The starting design was a 69-residue minibinder that laid two helices across the strands and adjoining loops of a bacterial single-stranded DNA-binding protein.

Target sequence: MSFNKIILVGNLGKDPELRYTPQQLAVCSFTMATNDRRKDKAGEWQNIATWFKVTLWGRQAETASKYLSKGRPVYIEGRLGVEEWTDRDNNTRYTLAVNATDMQFIGSREDAGAGSYASDSDDMEAGFTGAPQPKAAAASAPPVAPAAADDDIPF

Starting binder sequence: SAAEAWLARKMREKYEMLQENLQAMYEYYIEEGDPNWERKLRNQRAFYAADMKETRAKLMELLRRALAQ

Folding the sequences together gives this model.
């Protein structure tokens, strides 16, 4: 049996999209980018963004939809897959897809910390769903990886 | 013991969440008409089994450190 696990820290490229299955189970998807620096052949440093389509399910999906927005930093763990599709110009394209099992907010220390130490409640829940500031706190986020328009996102 | 009960509860809660995720994935793949839904679910179950084992190991280490203080 083959296995992979991917761990990502990066920034959302779009606001989360929340959907529900016929039995009313939540599904939330968003794009995120991770940035890396590499020397090119000429010895110059280039910023390389790697794009992922992240899907969260159930309670985590609802939490992500409520508290995440374009540009927010996020921590994701999950299973990586590659989805093949054909674009409008008939070119084969590939999407790096992640079925997430863990999500944590980044930059909301007061939300996560307060819930963790005070809880008779599940500390997994507190770390998982720590109530971050309302979405208006974007000014304190790290640099937004997808500063470009949506047409720079490959899917 | 209280530590064993805590660990068992954490693992049960995670297991229940992962089973709910599998149900949502099944419904989503069926609605999308994904011809590989059965293989994708089988692979995801195997991933979840490994993820459960890793989580248990992390929680046992957390308990070990807390009890050593």
């Amino acid at each position: 049996m083959s296995f992979n696990k991917i761990i990502l820290v990066g920034n959302l490229g779009k606001d989360p999209e929340l959907r529900y299955t016929p039995q009313q189970l939540a599904v939330c998807s968003f794009t995120m980018a991770t940035n890396d620096r590499r020397k090119d052949k000429a010895g110059e440093w280039q910023n390389i963004a790697t794009w992922f389509k992240v899907t969260l399910w159930g309670r985590q999906a609802e939490t992500a939809s409520k508290y995440l927005s374009k540009g927010r930093p996020v921590y994701i763990e999950g299973r990586l897959g590659v989805e093949e599709w054909t674009d409008r110009d008939n070119n084969t394209r590939y999407t790096l897809a992640v079925n997430a099992t863990d999500m944590q907010f980044i930059g909301s220390r007061e939300d996560a910390g307060a819930g963790s130490y005070a809880s008779d409640s599940d500390d997994m829940e507190a770390g998982f769903t720590g109530a971050p500031q309302p979405k208006a706190a974007a000014a304190s986020a790290p640099p937004v990886a997808p500063a470009a328009a949506d047409d720079d996102i490959p899917f | 013991s209280a530590a064993e009960a805590w660990l068992a509860r954490k693992m049960r809660e995670k297991y229940e969440m992962l089973q709910e995720n599998l149900q949502a994935m099944y419904e989503y793949y069926i609605e999308e008409g994904d011809p590989n839904w059965e293989r994708k679910l089988r692979n995801q179950r195997a991933f979840y089994a490994a993820d459960m084992k890793e989580t248990r190991a992390k929680l046992m280490e957390l308990l070990r450190r807390a009890l050593a203080q």

All structures, and every judgment of whether a mutation strengthened, weakened or preserved binding, were computed rather than measured.

From the binder's first helix, Asn21, Ala24, Met25 and Tyr28 gathered around the target's Trp57, while Glu27 reached the target's Thr21 and Gln23. The second helix set Phe47 against a patch that included the target's Phe3, Lys5, Gly78 and Arg79. Each design was built on and compared with the template, the best design so far, which at first was the starting sequence.

The first design changed Tyr29 to Val in the first helix, and predicted affinity fell sharply. The tyrosine had only grazed the target's Asn99, and the variant could not be placed reliably, so the contacts did not explain so large a loss. The ring may have supported the binder's own fold, and valine is also a poor helix former.

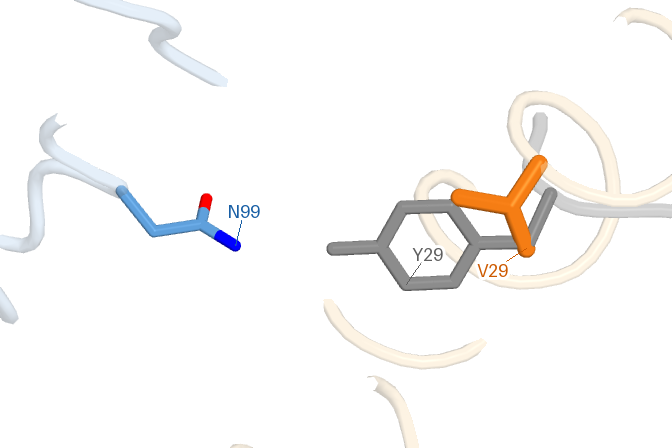
Tyr29 to Val near the target's Asn99, with the old side chain in gray, the new one in orange and target residues in blue. The close-ups each come from a single predicted structure, whose polar contacts are dashed; the text follows the consensus of the predictions, so the two can differ.

Glu31 to Ile together with Phe47 to Gln had a negative predicted effect. Glu31 had rested on the target's Pro22, and Phe47 had filled the broad patch beneath the second helix. No dependable binding mode emerged. Trading that well-surrounded ring for a polar amide seemed the likelier cause, although the mutations were not separated.

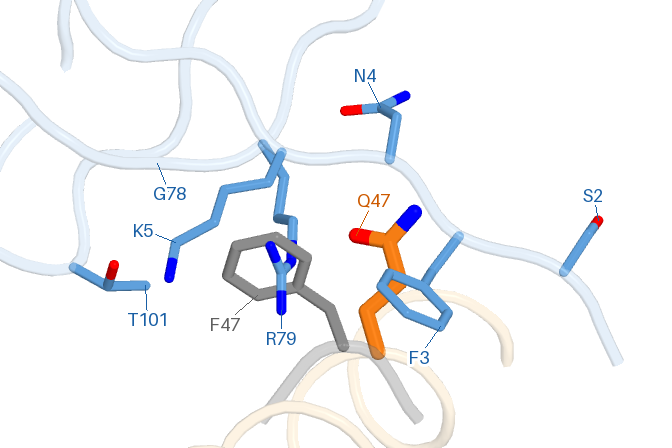
Phe47 to Gln among the target's Phe3, Asn4, Lys5, Gly78, Arg79 and Thr101.

With Trp6 to Gly and Glu27 to Asn, both in the first helix, predicted affinity decreased. Trp6 had made no lasting contact with the target, whereas Glu27 had hydrogen-bonded to the target's Thr21 and Gln23, including the latter's backbone. The variant's position was uncertain. Asparagine may have been too short to reach, glycine may have loosened the helix, or both.

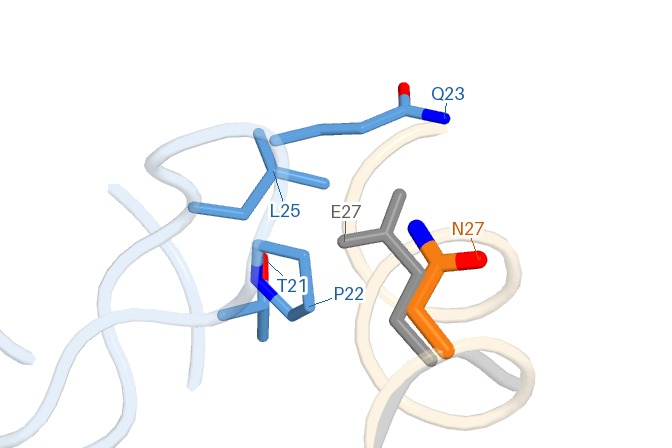
Glu27 to Asn, laid onto the template's pose, beside the target's Thr21, Pro22, Gln23 and Leu25.

A design combining the binder's Gln23 to Ile with Tyr28 to Arg was expected to be a much weaker binder. The glutamine had lain against the target's Leu25, and the tyrosine against its Val27 and Trp57. There was no trustworthy model of the new complex, but a charge on that hydrophobic surface was a plausible liability. The isoleucine could also have contributed.

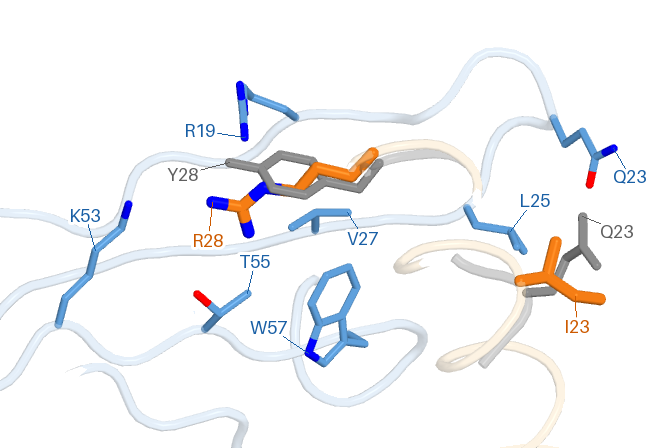
Tyr28 to Arg and Gln23 to Ile, with the target's Arg19, Leu25, Val27 and Trp57.

Ala24 to Met came next, and the predicted effect was strongly negative. The alanine's methyl group had sat against the target's Leu25 and Trp57, in the middle of the first helix's binding face. The variant found no convincing pose, which suggested that the helix lay too close to the target here to admit a long side chain.

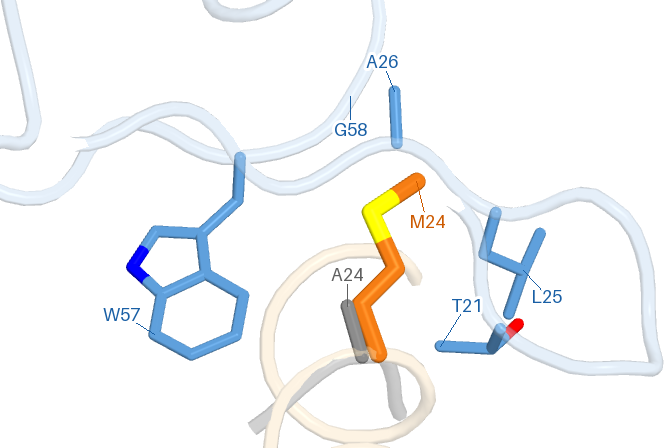
Ala24 to Met beside the target's Leu25, Ala26, Trp57 and Gly58.

When Met25 to Ser was paired with Glu27 to Asn, predicted affinity fell steeply. Met25 had packed against the target's Trp57 and Asn99, and serine would offer little of that nonpolar surface, while shortening residue 27 put its hydrogen bonds at risk. The complex could not be modelled with confidence, and neither mutation was tested alone.

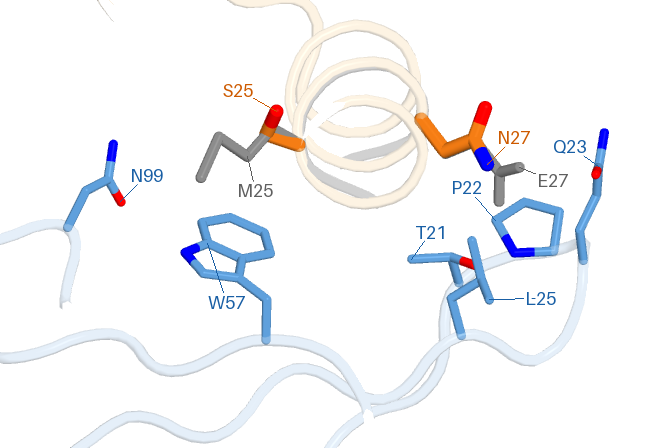
Met25 to Ser and Glu27 to Asn, laid onto the template's pose, with the target's Thr21, Gln23, Trp57 and Asn99.

Changing Phe47 to Tyr left predicted affinity about the same, and the template was kept. In a shifted pose, the ring still met the target's Phe3, Lys5, Gly78 and Arg79. It gained a hydrogen bond to the Gly78 backbone but lost contact with the target's Asn4 and Thr101. Apparently the exchange was even, and either aromatic ring suited the patch.

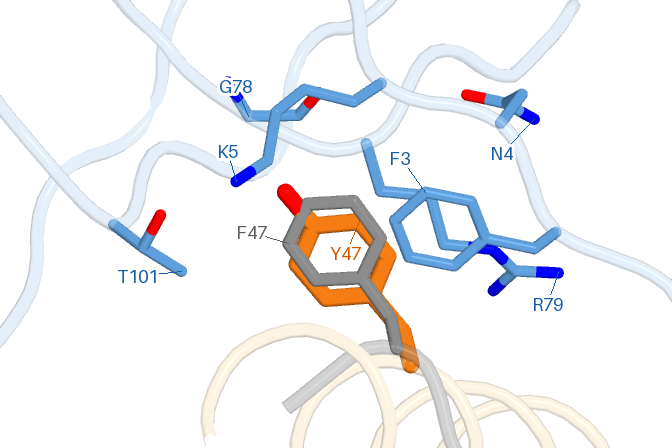
Phe47 to Tyr among the target's Phe3, Asn4, Lys5, Gly78, Arg79 and Thr101.

Lys14 to Arg, in the first helix, made predicted affinity rise sharply, and this design became the template. The lysine had scarcely reached the target's Asp102, whereas arginine formed a salt bridge with it. Its longer reach and flat guanidinium group, well suited to pairing with a carboxylate, probably accounted for the gain. The binder also moved and gave up some packing, including that of Met17 on the target's Gln60.

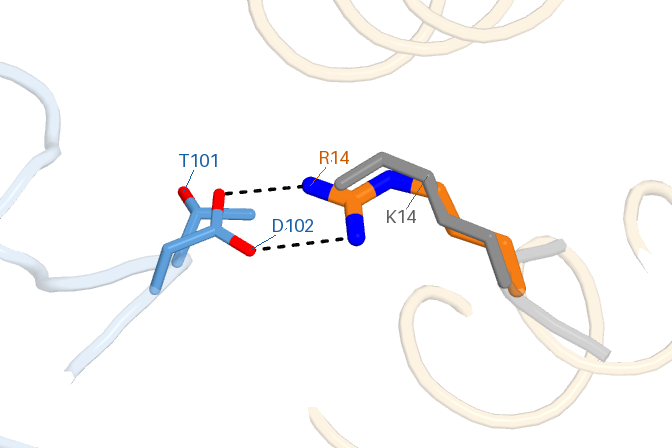
Lys14 to Arg near the target's Thr101 and Asp102.

On the Arg14 template, Tyr28 to Leu decreased predicted affinity. Leucine kept the tyrosine's contacts with the target's Arg19, Val27 and Trp57 and added Thr21. The binder shifted, picking up contacts with the target's C-terminal tail but losing a hydrogen bond that its Tyr29 now made to the target's Asn99. A broad ring may have seated the helix better than a smaller, branched side chain with much the same neighbours.

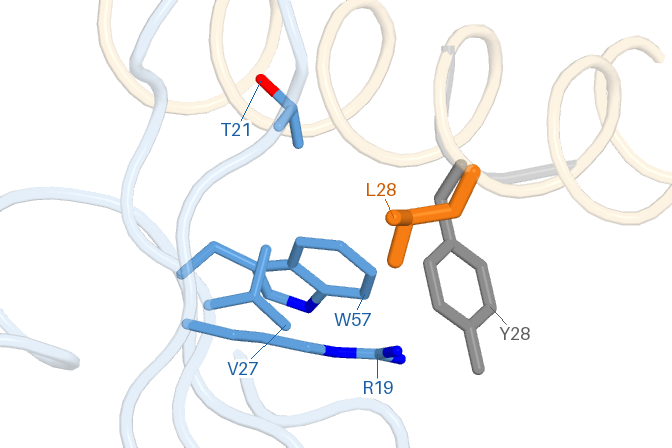
Tyr28 to Leu, with the old binder laid onto the new pose, beside the target's Arg19, Thr21, Val27 and Trp57.

In the second helix, Asn43 to Glu increased predicted affinity and was carried forward alongside Arg14. The asparagine had only brushed the target's Arg79. As the pose adjusted, glutamate formed a salt bridge with that strand residue, so the added length and negative charge seemed to turn a marginal contact into a useful one.

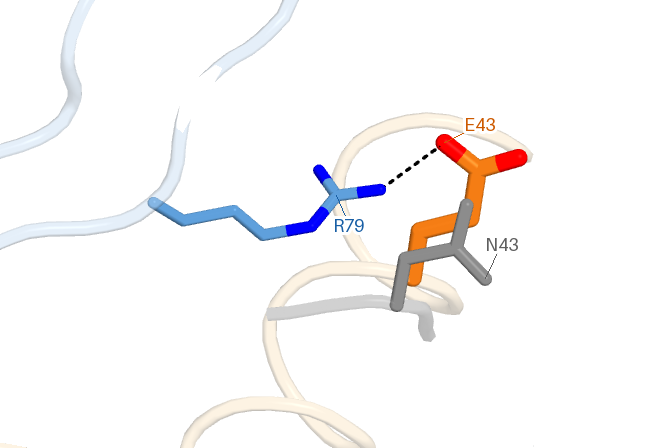
Asn43 to Glu beside the target's Arg79.

Gln44 to Tyr with Glu54 to Ile, both in the second helix, gave what was expected to be a weaker binder. Tyrosine lay against the target's Asn99 and Thr101 but lacked the glutamine's hydrogen bond to Asn99. Isoleucine gave up a salt bridge to the target's Lys5 and barely reached its Phe3. Either loss could have mattered, and a new salt bridge from the binder's Glu20 to the target's Arg59 evidently did not compensate.

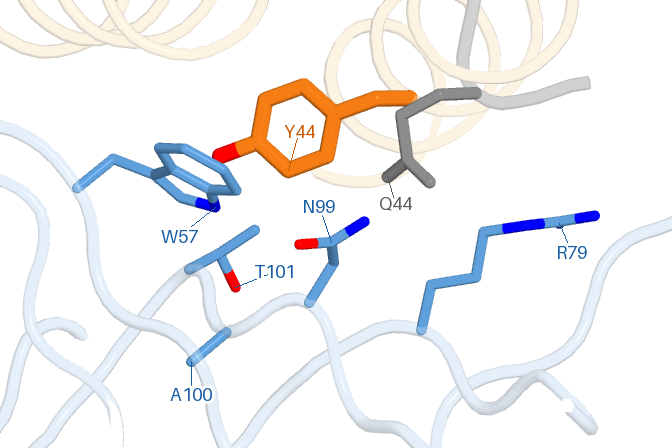
Gln44 to Tyr with the target's Trp57, Arg79, Asn99 and Thr101.

For Ala24 to Tyr, the predicted effect was large and negative. The ring kept the alanine's contacts with the target's Leu25 and Trp57 and added Ala26 and Gly58. The binder was displaced, however, and its Glu27 and Tyr29 lost hydrogen bonds to the target's Gln23 backbone and Asn99, respectively. As with methionine, bulk here appeared to prevent a close fit.

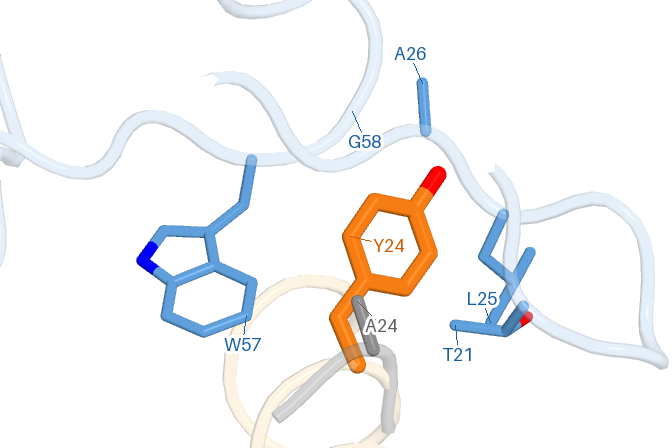
Ala24 to Tyr beside the target's Leu25, Ala26, Trp57 and Gly58.

Shortening Glu54 to Asp had an essentially neutral predicted effect and was not retained. Both acids formed a salt bridge with the target's Lys5, suggesting that length mattered little here. The pose shifted, with offsetting changes elsewhere: the binder's Asp51 also paired with Lys5, for instance, while its Tyr29 lost the hydrogen bond to the target's Asn99.

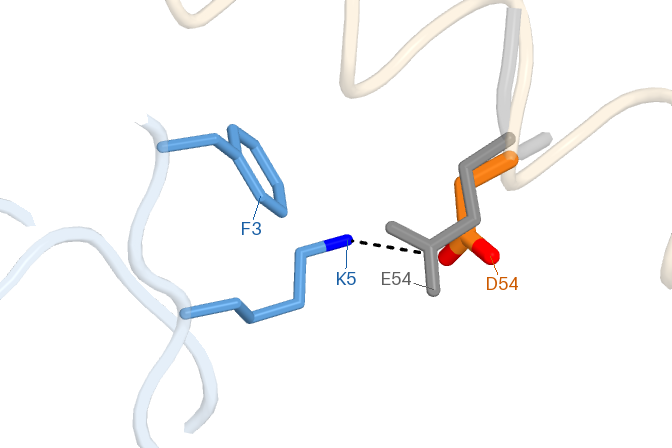
Glu54 to Asp near the target's Phe3 and Lys5.

Back in the first helix, Asn21 to Leu brought a large fall in predicted affinity. Leucine still touched the target's Trp57 and also reached Thr101, but the binder moved, and its Glu27 and Tyr29 lost the same hydrogen bonds as in the Tyr24 design. The compact, polar asparagine probably fitted this edge of the tryptophan better than a bulkier hydrophobic group.

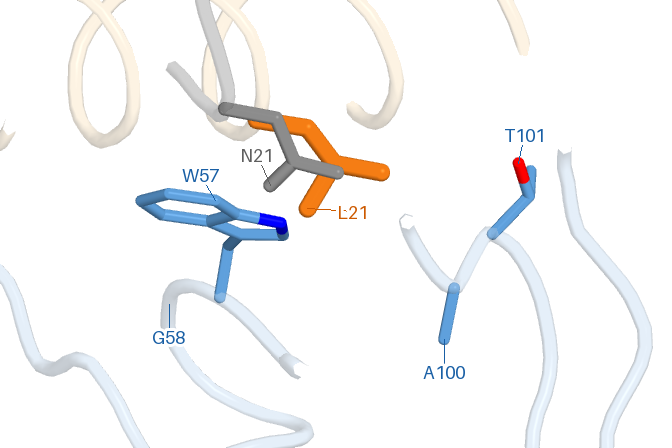
Asn21 to Leu with the target's Trp57, Gly58, Ala100 and Thr101.

Gln44 to Tyr was then tried alone, and predicted affinity decreased. Again the ring packed against the target's Asn99 and Thr101 without the glutamine's hydrogen bond, and this time the binder's Tyr48 lost its own contact with Thr101. Tyrosine was therefore unfavorable even without Ile54, perhaps because its rigid ring crowded the site.

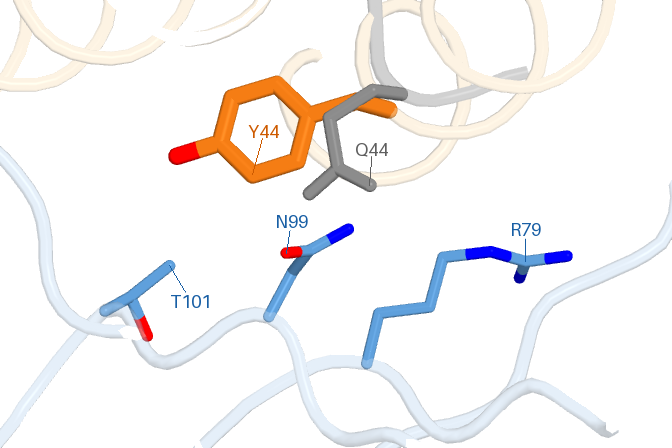
Gln44 to Tyr beside the target's Arg79, Asn99 and Thr101.

A design carrying Gln44 to Met and Leu62 to Lys was expected to be a stronger binder, and it became the template. Methionine also lacked the hydrogen bond, so that bond was evidently dispensable. It packed against the target's Arg79 as well as Asn99, and in the shifted pose the binder's Glu43 also leaned on Arg79. Farther along the second helix, Lys62 just grazed the target's Met124, where leucine had made no stable contact. A flexible nonpolar chain at position 44 was an appealing explanation, but the two mutations' shares were unknown.

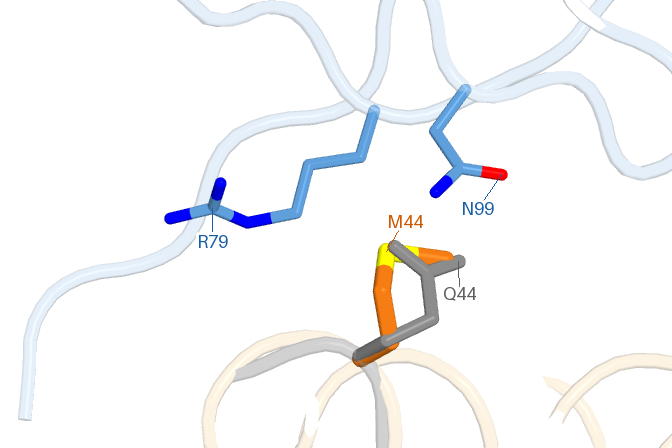
Gln44 to Met, with the old binder laid onto the new pose, beside the target's Arg79 and Asn99.

With Glu43 to Asp, predicted affinity held roughly steady, and the template stayed. Aspartate preserved both the packing and the salt bridge with the target's Arg79, supporting the idea that negative charge was the useful feature at this position.

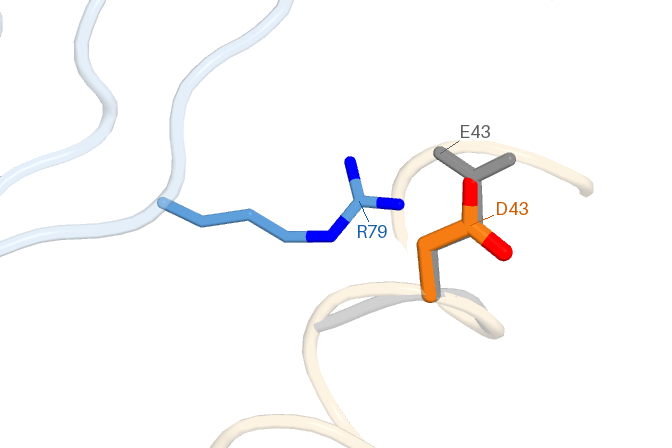
Glu43 to Asp, with the old binder laid onto the new pose, next to the target's Arg79.

Glu27 to Gln made no appreciable difference to predicted affinity and was not adopted. Glutamine kept the hydrogen bonds to the target's Thr21 and the backbone of its Gln23, and added another to that Gln23. This site seemed to need reach and hydrogen bonding more than charge.

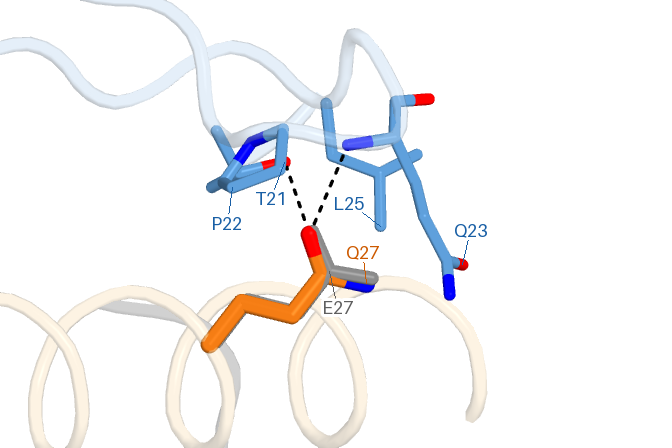
Glu27 to Gln beside the target's Thr21, Pro22, Gln23 and Leu25.

The best design overall carried Lys14 to Arg, Asn43 to Glu, Gln44 to Met and Leu62 to Lys. Its interface was modelled with confidence, and it was expected to be a much stronger binder than the starting design.

Final binder sequence: SAAEAWLARKMRERYEMLQENLQAMYEYYIEEGDPNWERKLREMRAFYAADMKETRAKLMEKLRRALAQ

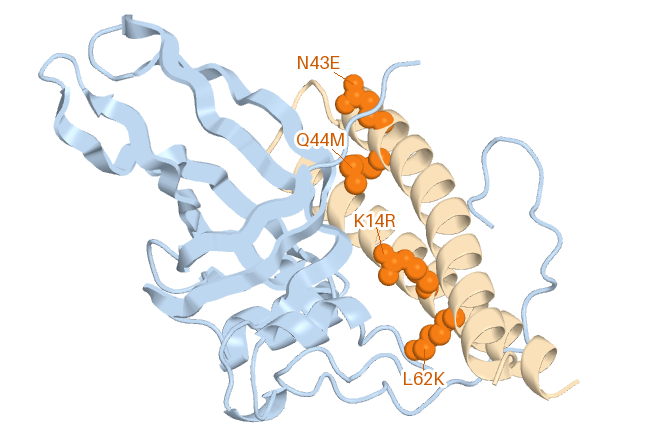
The whole final complex, with the target in pale blue, the binder in pale orange and the side chains that differ from the start as orange spheres.

Against this target, the predictions favored a closely fitted first helix, with a small Ala24, a compact polar Asn21, and Met25 and an aromatic Tyr28 around the target's Trp57. Beside them, they favored Tyr29 facing the target's Asn99, and glutamate or glutamine at binder position 27 for the target's Thr21 and Gln23. On the second helix, phenylalanine or tyrosine at position 47 suited the patch around the target's Gly78, and methionine at 44 was favored, at least in company with Lys62.

Around that core, the predictions rewarded complementary charges: above all arginine at binder position 14 for the target's Asp102, then either acid at 43 for the target's Arg79. They argued against bulk at binder position 24, leucine at 21 or 28, valine at 29 and tyrosine at 44. Several of those mutations added contacts yet lowered predicted affinity, so a new contact had to be weighed against what it disturbed elsewhere.